Engineer: The target is a pre-crRNA processing endonuclease: MNSTITFRVWGRQALFTDPVTKIGGEKFSYQVPTYEAIKGILKSIYWKPTLIWHIDKIRVMKPIRTQSKSTKPLDWNGGNTLAIYTFLQDVEYQVQAHFTWNEYWDELKNDRNLGKHMAIAERMLERGGRQDIFLGTRDCQGYVEPCEFGSPSRDGKAGFYDDIDNLDFGLMFHSFGYPEETGKHELISRFWQANMQYGVIEFPSVNDNTGRLKTRFIRNMQPEKPFKRGENVKPVEDEAKELGL

The starting minibinder is: MSAEKFVEFLILFFGILDLMTPKERIEEADRHLRDLDGGEFPEVPEEVREETRELLEEAREYAREKAREGTNEYDPEYLEELLERAEDLRERAQ

Backbone model:
């Protein structure tokens, strides 16, 4: 099944959060996007419970640069605290991703029309996403558009790290695993030793069996309410017709 | 910070200690200790917060010992004991 899309995503700031690093005040971005953050961007472009997005790889186009900012949030409960955020600045990535059918929702198998889902996803990408694009947090507006993986940056330049044979980022959060994707009534977290080769980060699959992806249990969790085509999920053919596809 | 978020922190940090180098364990424990000192945790009992501090300090000292020895080796039973204590704190924080 060929469900691959490629695109670029960019913005002035990004904050790719680490679920482990903070129990209070200070927030620091990872130096590169997490798998989870890229999956969130894909969901904002186009998603239905019929499919599961998988991130194959990203290419980092711009130098990794950080900037710290202080925010002094005020709430009506009387607290004035200084929050320090370390953001990535001026980011641009190329993304290759694909989807598979979500087999947890057997009732949606009649919605598994590859051609229609691909056509809608590509149309939404051309329009800049079905929903607003964010880079790790709602404070970091992002933008997307179609792009061949390996092409020049938006400025017409080669990727900044294209000639760097390896850069290690250490242990990074990869993704959460939810009941509707794993088939287990639990919430899990996944971690990996992240690296980049010639500007490209190749993510391990969530189905990895080579030991690259380390899984940890967080808590028991129940799946969301059932999805039913024609009730709480609009048939993909109807959505395609509304878009002239 | 909510009690649920605090509980997630406990399980995630102590559940991945075996994936970190000693230097990473020291840095992360230091960060979390600073957050405990500077943060507000209205839904987390004081007893739980203080025991969490002790647990972080123990993990940090163990990591410092391994860093001084110049080794990434660790006693798996000791790290598992730290996680079991974190799970006990999770139950008491709910």
């Amino acid at each position: 099944m060929n469900s691959t899309i490629t695109f670029r995503v960019w913005g002035r700031q990004a904050l790719f959060t680490d679920p482990v690093t903070k129990i209070g005040g200070e927030k620091f971005s990872y130096q590169v996007p997490t798998y989870e953050a890229i999956k969130g961007i894909l969901k904002s472009i186009y998603w239905k419970p019929t499919l599961i997005w998988h991130i194959d790889k990203i290419r980092v186009m711009k130098p990794i640069r950080t900037q710290s900012k202080s925010t002094k949030p005020l709430d009506w409960n009387g607290g004035n605290t200084l929050a320090i955020y370390t953001f990535l600045q001026d980011v641009e990535y190329q993304v290759q991703a694909h989807f598979t059918w979500n087999e947890y929702w057997d009732e949606l198998k009649n919605d598994r029309n590859l051609g229609k889902h691909m056509a809608i996803a590509e149309r939404m990408l051309e329009r800049g996403g079905r929903q607003d694009i964010f880079l790790g947090t709602r404070d970091c507006q992002g933008y997307v558009e179609p792009c061949e993986f390996g092409s020049p940056s938006r400025d017409g330049k080669a990727g900044f790290y294209d000639d760097i044979d390896n850069l290690d980022f250490g242990l990074m959060f990869h993704s959460f695993g939810y009941p509707e994707e794993t088939g287990k009534h639990e919430l899990i977290s996944r971690f990996w030793q992240a690296n980049m080769q010639y500007g490209v980060i190749e993510f391990p699959s969530v189905n990895d069996n080579t030991g690259r992806l380390k899984t940890r249990f967080i808590r028991n969790m129940q799946p969301e309410k059932p999805f039913k085509r024609g009730e709480n999920v609009k048939p993909v053919e109807d959505e395609a017709k509304e878009l002239g596809l | 910070m909510s009690a649920e978020k605090f509980v997630e922190f406990l399980i995630l940090f102590f559940g991945i200690l075996d994936l970190m180098t000693p230097k990473e364990r020291i840095e992360e424990a230091d960060r979390h200790l600073r957050d405990l000192d500077g943060g507000e945790f209205p839904e987390v009992p004081e007893e739980v917060r203080e025991e969490t501090r002790e647990l972080l300090e123990e993990a940090r000292e163990y990591a410092r010992e391994k860093a001084r020895e110049g080794t990434n080796e660790y006693d798996p039973e000791y790290l598992e004991e730290l996680l079991e204590r974190a799970e006990d704190l999770r139950e008491r924080a709910q």

Where do they meet?

Analyst: Binder helix 1 lies against target strands carrying L171, F191, R216, I218 and R219. Helix 2 and a nearby loop cover target T21, I23 and G24. All structures and effects on binding here are computed estimates, plausible but unmeasured.

Engineer: How would binding shift if the binder took on R31E+H32F?

Analyst: It is predicted to weaken, so the start remains the current lead. On helix 2, R31 rests against target T21, near the like-charged K22, while H32 only grazes that stretch. Glutamate might seem a better neighbor for lysine, but the variant has no reliable placement, and neither mutation can be blamed alone.

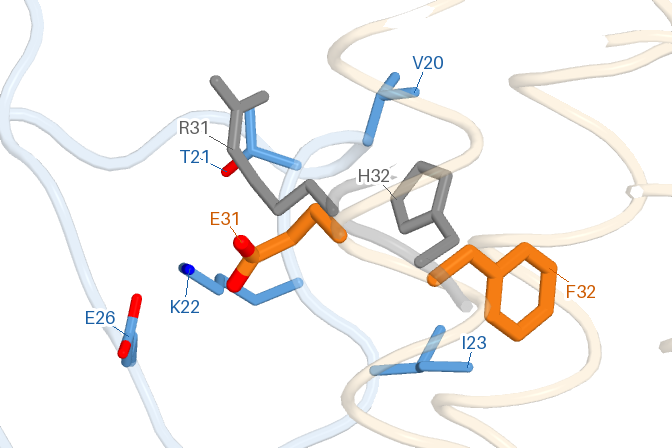
R31E+H32F overlaid on the earlier pose, with old side chains gray, new ones orange, and target residues including T21 and K22 blue. The close-ups each come from a single predicted structure, whose polar contacts are dashed; a bond that most other predictions lack is treated as absent in the text.

Engineer: Is L36Q expected to increase affinity?

Analyst: No, a decrease is expected. L36 on helix 2 packs against target I23, and with glutamine the binding mode becomes uncertain. A polar amide is probably a poor partner for that hydrophobic side chain.

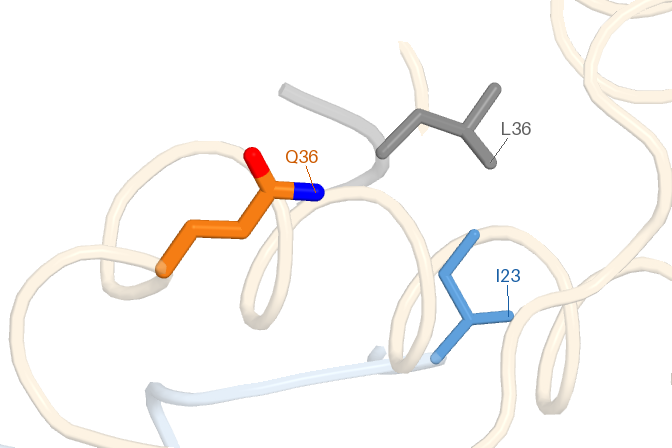
L36Q overlaid on the earlier pose, beside target I23.

Engineer: Would M1G+L12V make a stronger or weaker candidate?

Analyst: Weaker, by prediction, with no dependable pose. The binder's terminal M1 touches target I23, and L12 on helix 1 reaches target V20, F191 and I218. Both mutations remove hydrophobic bulk, which may leave those surfaces poorly covered.

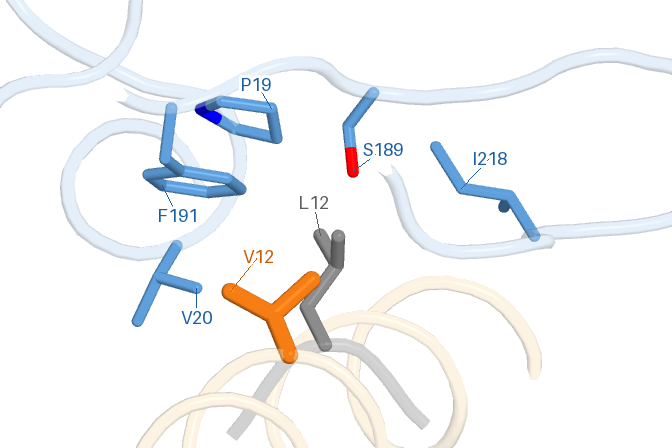
L12V among target V20, F191 and I218.

Engineer: How would binding respond to E28G+L36R?

Analyst: It is expected to weaken, so the start still leads. E28 has no steady partner, but glycine could loosen helix 2. Arginine puts a charge where L36 meets target I23. The variant cannot be placed reliably, though both replacements of L36 fit a preference for a nonpolar residue there.

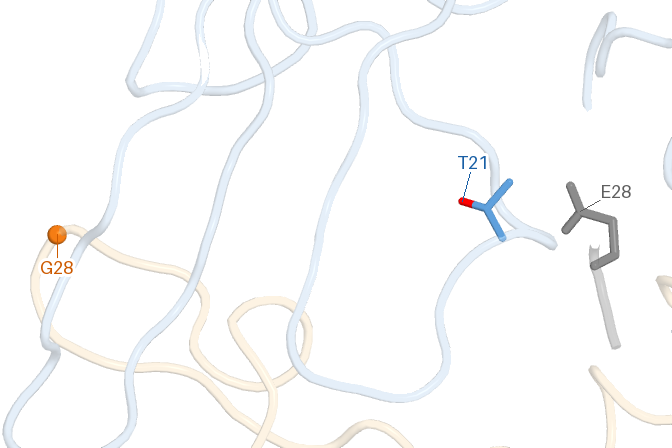
E28G overlaid on the earlier pose, near target T21.

Engineer: Should E8D+I11A raise affinity?

Analyst: Yes, a large increase is predicted, and this becomes the current lead. Both mutations shorten helix 1 side chains. D8 keeps the salt bridge to target R219 and the contact with I218, and now also packs against R219. Where I11 only brushes target F217, A11 sits on I218.

Binder E4 and V7 also gain packing against target R219, and E24 hydrogen-bonds to the backbone of target L171. Binder M1 and F9 leave target I23, and L12 leaves I218. The smaller residues may let the helix settle against the strands, but their contributions cannot be separated.

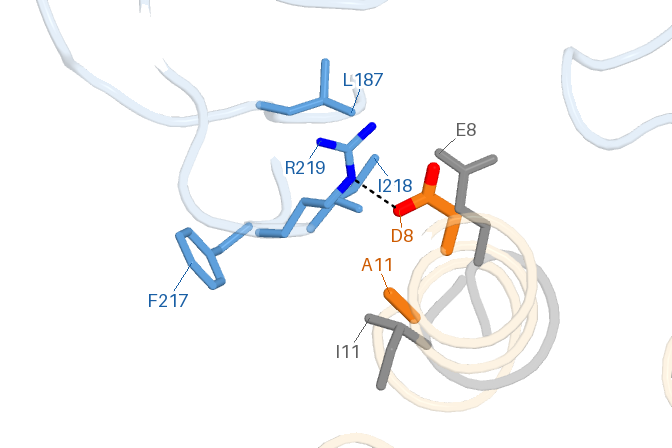
E8D+I11A beside target F217, I218 and R219.

Engineer: On that lead, is A11S+E28H stronger or weaker?

Analyst: Much weaker, the prediction suggests. S11 retains the contact with target I218 and adds a hydrogen bond to its backbone. H28 removes a like charge near target D18 but finds no steady partner. Elsewhere, binder I16 loses target R216, while L12 and M20 gain target I218 and L171, respectively. These contacts do not explain so large a drop.

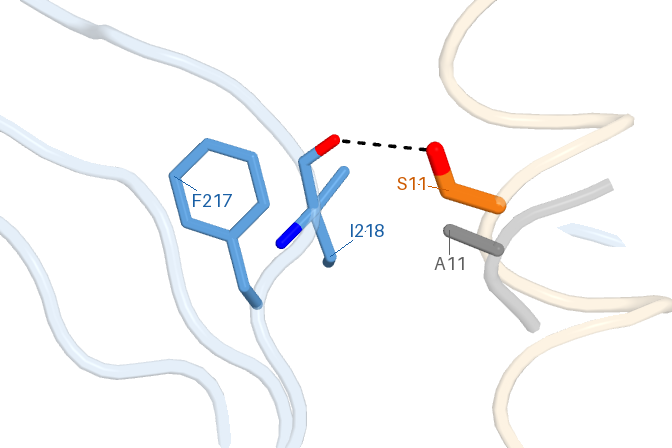
A11S beside target F217 and I218.

Engineer: What would I16W+L19Y do to binding?

Analyst: It is predicted to weaken sharply. On helix 1, I16 lies against target F191 and R216, and L19 nestles among target L171, K214 and R216. The larger aromatic rings may not fit these spaces, although there is no trustworthy pose to confirm crowding.

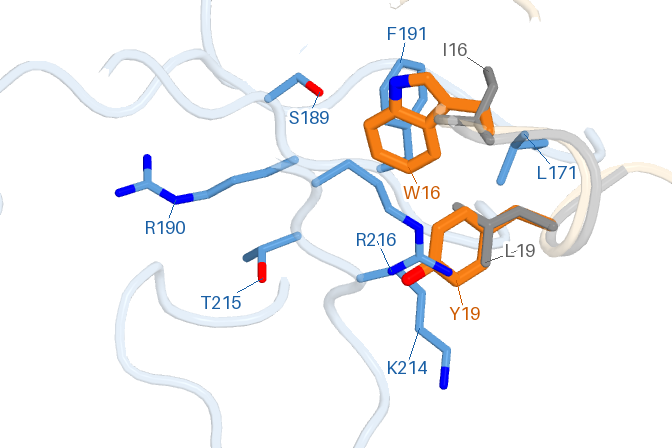
I16W+L19Y overlaid on the earlier pose, with target L171, F191, K214 and R216.

Engineer: Is E24D expected to improve affinity?

Analyst: No, a decrease is expected. E24 on helix 2 hydrogen-bonds to the backbone of target L171, whereas D24 makes no lasting contact. The charge is the same, so reach probably matters: aspartate is one methylene shorter.

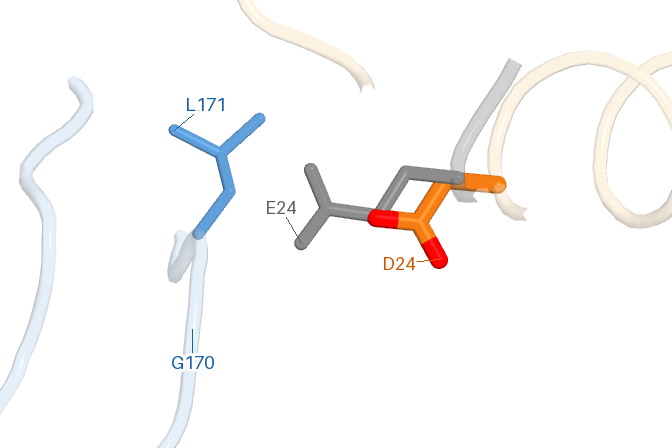
E24D near target G170 and L171.

Engineer: Would L12K+R90K be a stronger or weaker candidate?

Analyst: Far weaker, as modelled, with no settled binding mode. In the current lead, L12 contacts target P19, V20 and F191, a hydrophobic patch where burying lysine would presumably be costly. R90 on helix 4 hydrogen-bonds to the backbone of target I218, which lysine may not reproduce. Either mutation could be responsible.

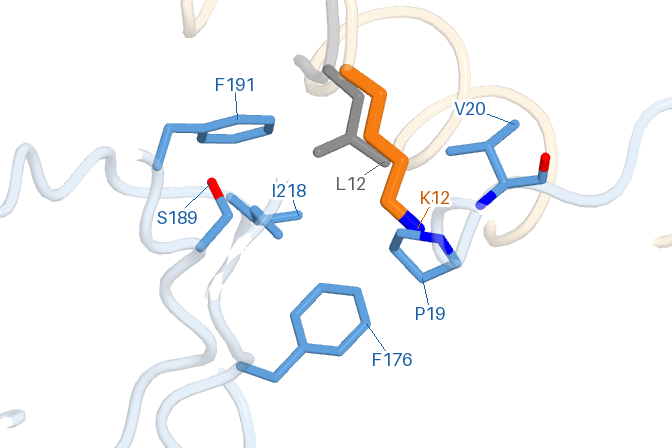
L12K overlaid on the earlier pose, among target P19, V20 and F191.

Engineer: How would binding shift with L19W alone?

Analyst: A steep fall is predicted. L19 fits among target L171, K214 and R216, while the tryptophan variant has no convincing placement. This step isolates position 19 and suggests that the space accommodates leucine better than a broad, rigid ring.

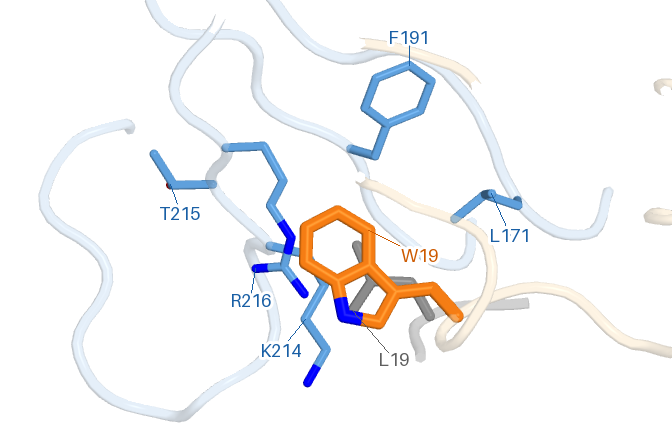
L19W beside target L171, K214 and R216.

Engineer: Is E4L likely to increase affinity?

Analyst: No, predicted affinity falls. Early in helix 1, E4 packs against target R219 and forms a salt bridge with it. L4 instead meets target P19, I23 and F176. Binder V7 loses R219, and binder K5 comes close to that positive charge. The new hydrophobic contacts apparently do not repay the disruption around R219.

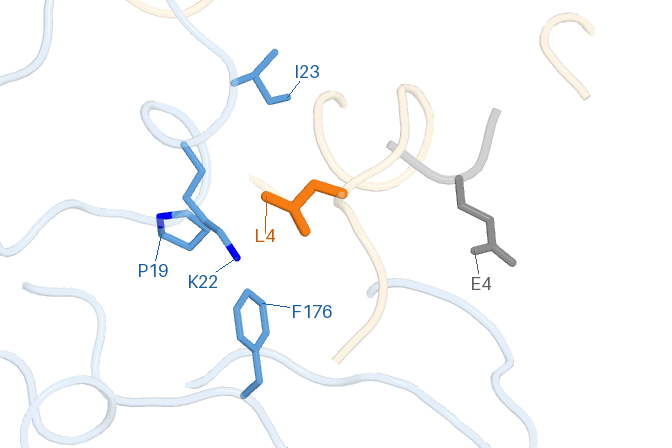
E4L with target P19, I23 and F176, the old binder overlaid on the new pose.

Engineer: Is V7T+E28R a stronger or weaker candidate?

Analyst: Stronger, by prediction, and it becomes the current lead. T7 on helix 1 keeps valine's contact with target R219. On helix 2, E28 sits near the like-charged target D18, whereas R28 forms a salt bridge with it and hydrogen-bonds to target Y30. Binder K5 also gains target I23. Turning repulsion into attraction is a plausible explanation, though this step does not isolate it.

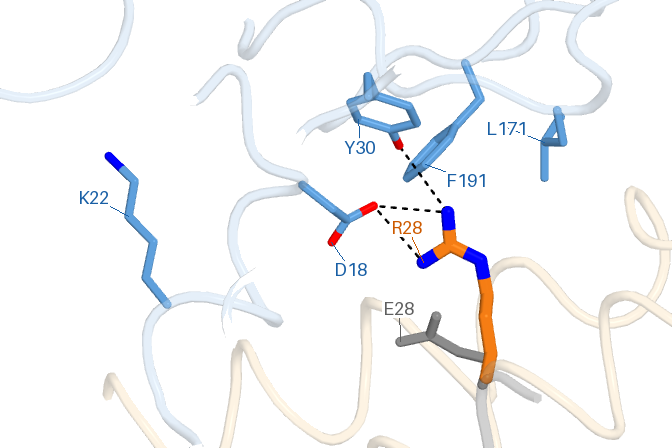
E28R with target D18, Y30 and L171.

Engineer: How would D35I change binding from there?

Analyst: It is expected to strengthen, and the mutation is carried forward. D35 on helix 2 touches target G24 and hydrogen-bonds to its backbone. I35 gives up that bond but packs against both G24 and V20, while binder R31 gains a salt bridge to target D18. Covering the hydrophobic valine, along with that new pairing, seems to outweigh the lost bond.

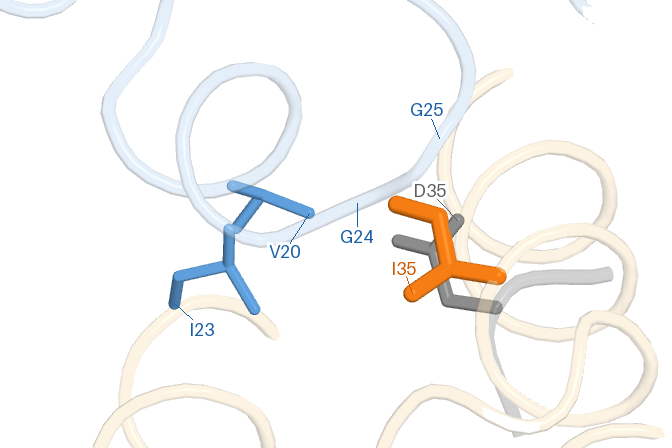
D35I beside target V20 and G24.

Engineer: Is R28K expected to increase affinity?

Analyst: No real change is expected, so the current lead keeps arginine. K28 preserves the salt bridge to target D18 but lacks the hydrogen bonds to target Y30 and the L171 backbone. Binder E40 gains target I23, while R31 loses its packing on target T21 and R90 its bond to target I218. Positive charge may be the main requirement at position 28.

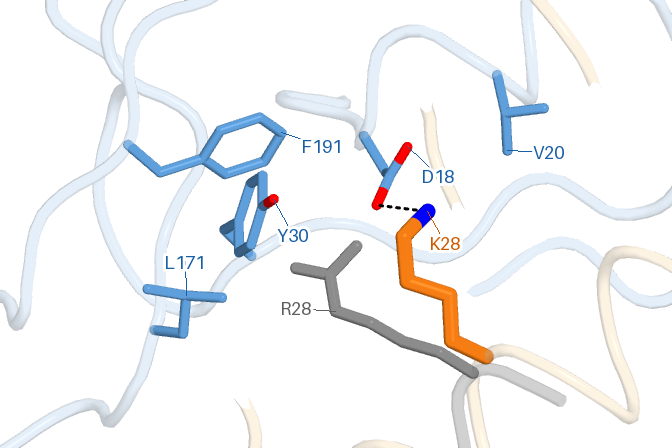
R28K with target D18, Y30 and L171.

Engineer: Would L19Q+H32L be stronger or weaker?

Analyst: Much weaker, according to the prediction, and its placement is uncertain. L19 packs among target L171, K214 and R216, with its backbone hydrogen-bonded to target Q193. H32 on helix 2 now rests on target V20. Glutamine may be too polar for the first site, but replacing histidine could also contribute.

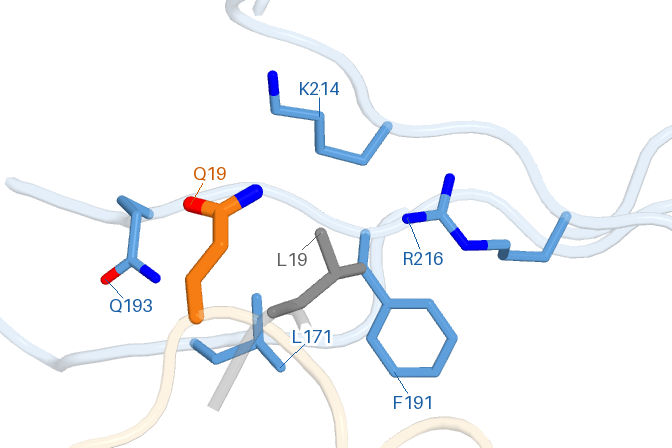
L19Q overlaid on the earlier pose, with target L171, Q193, K214 and R216.

Engineer: Which design ranks best overall?

Analyst: The one carrying V7T+E8D+I11A+E28R+D35I, which is predicted to bind far better than the start and has a confidently modelled interface: MSAEKFTDFLALFFGILDLMTPKERIERADRHLRILDGGEFPEVPEEVREETRELLEEAREYAREKAREGTNEYDPEYLEELLERAEDLRERAQ

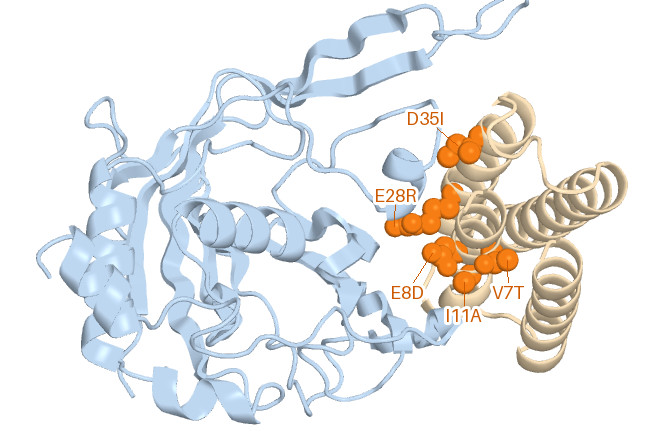
The final complex, with the target pale blue, the binder pale orange, and side chains that differ from the start as orange spheres.

Engineer: What does this target want from a binder?

Analyst: The predictions favor a hydrophobic face of moderate bulk on helix 1: A11 against target I218, L12 against P19, V20 and F191, I16 against F191, and L19 among L171, K214 and R216. Nonpolar residues also suit helix 2 positions 35 and 36, near target V20 and I23.

Around that face, they favor complementary charges. Binder E4 and D8 pair with target R219, and binder D18 with target R216. Arginine or lysine at position 28 pairs with the target's own D18, as does binder R31. At position 24, glutamate has the length to reach the backbone of target L171.

The predictions argue against tryptophan at 19, glutamine at 36, aspartate at 24 and leucine at 4. Paired mutations suggest, less directly, avoiding serine at 11, a smaller or charged residue at 12, a large ring at 16 and a polar residue at 19.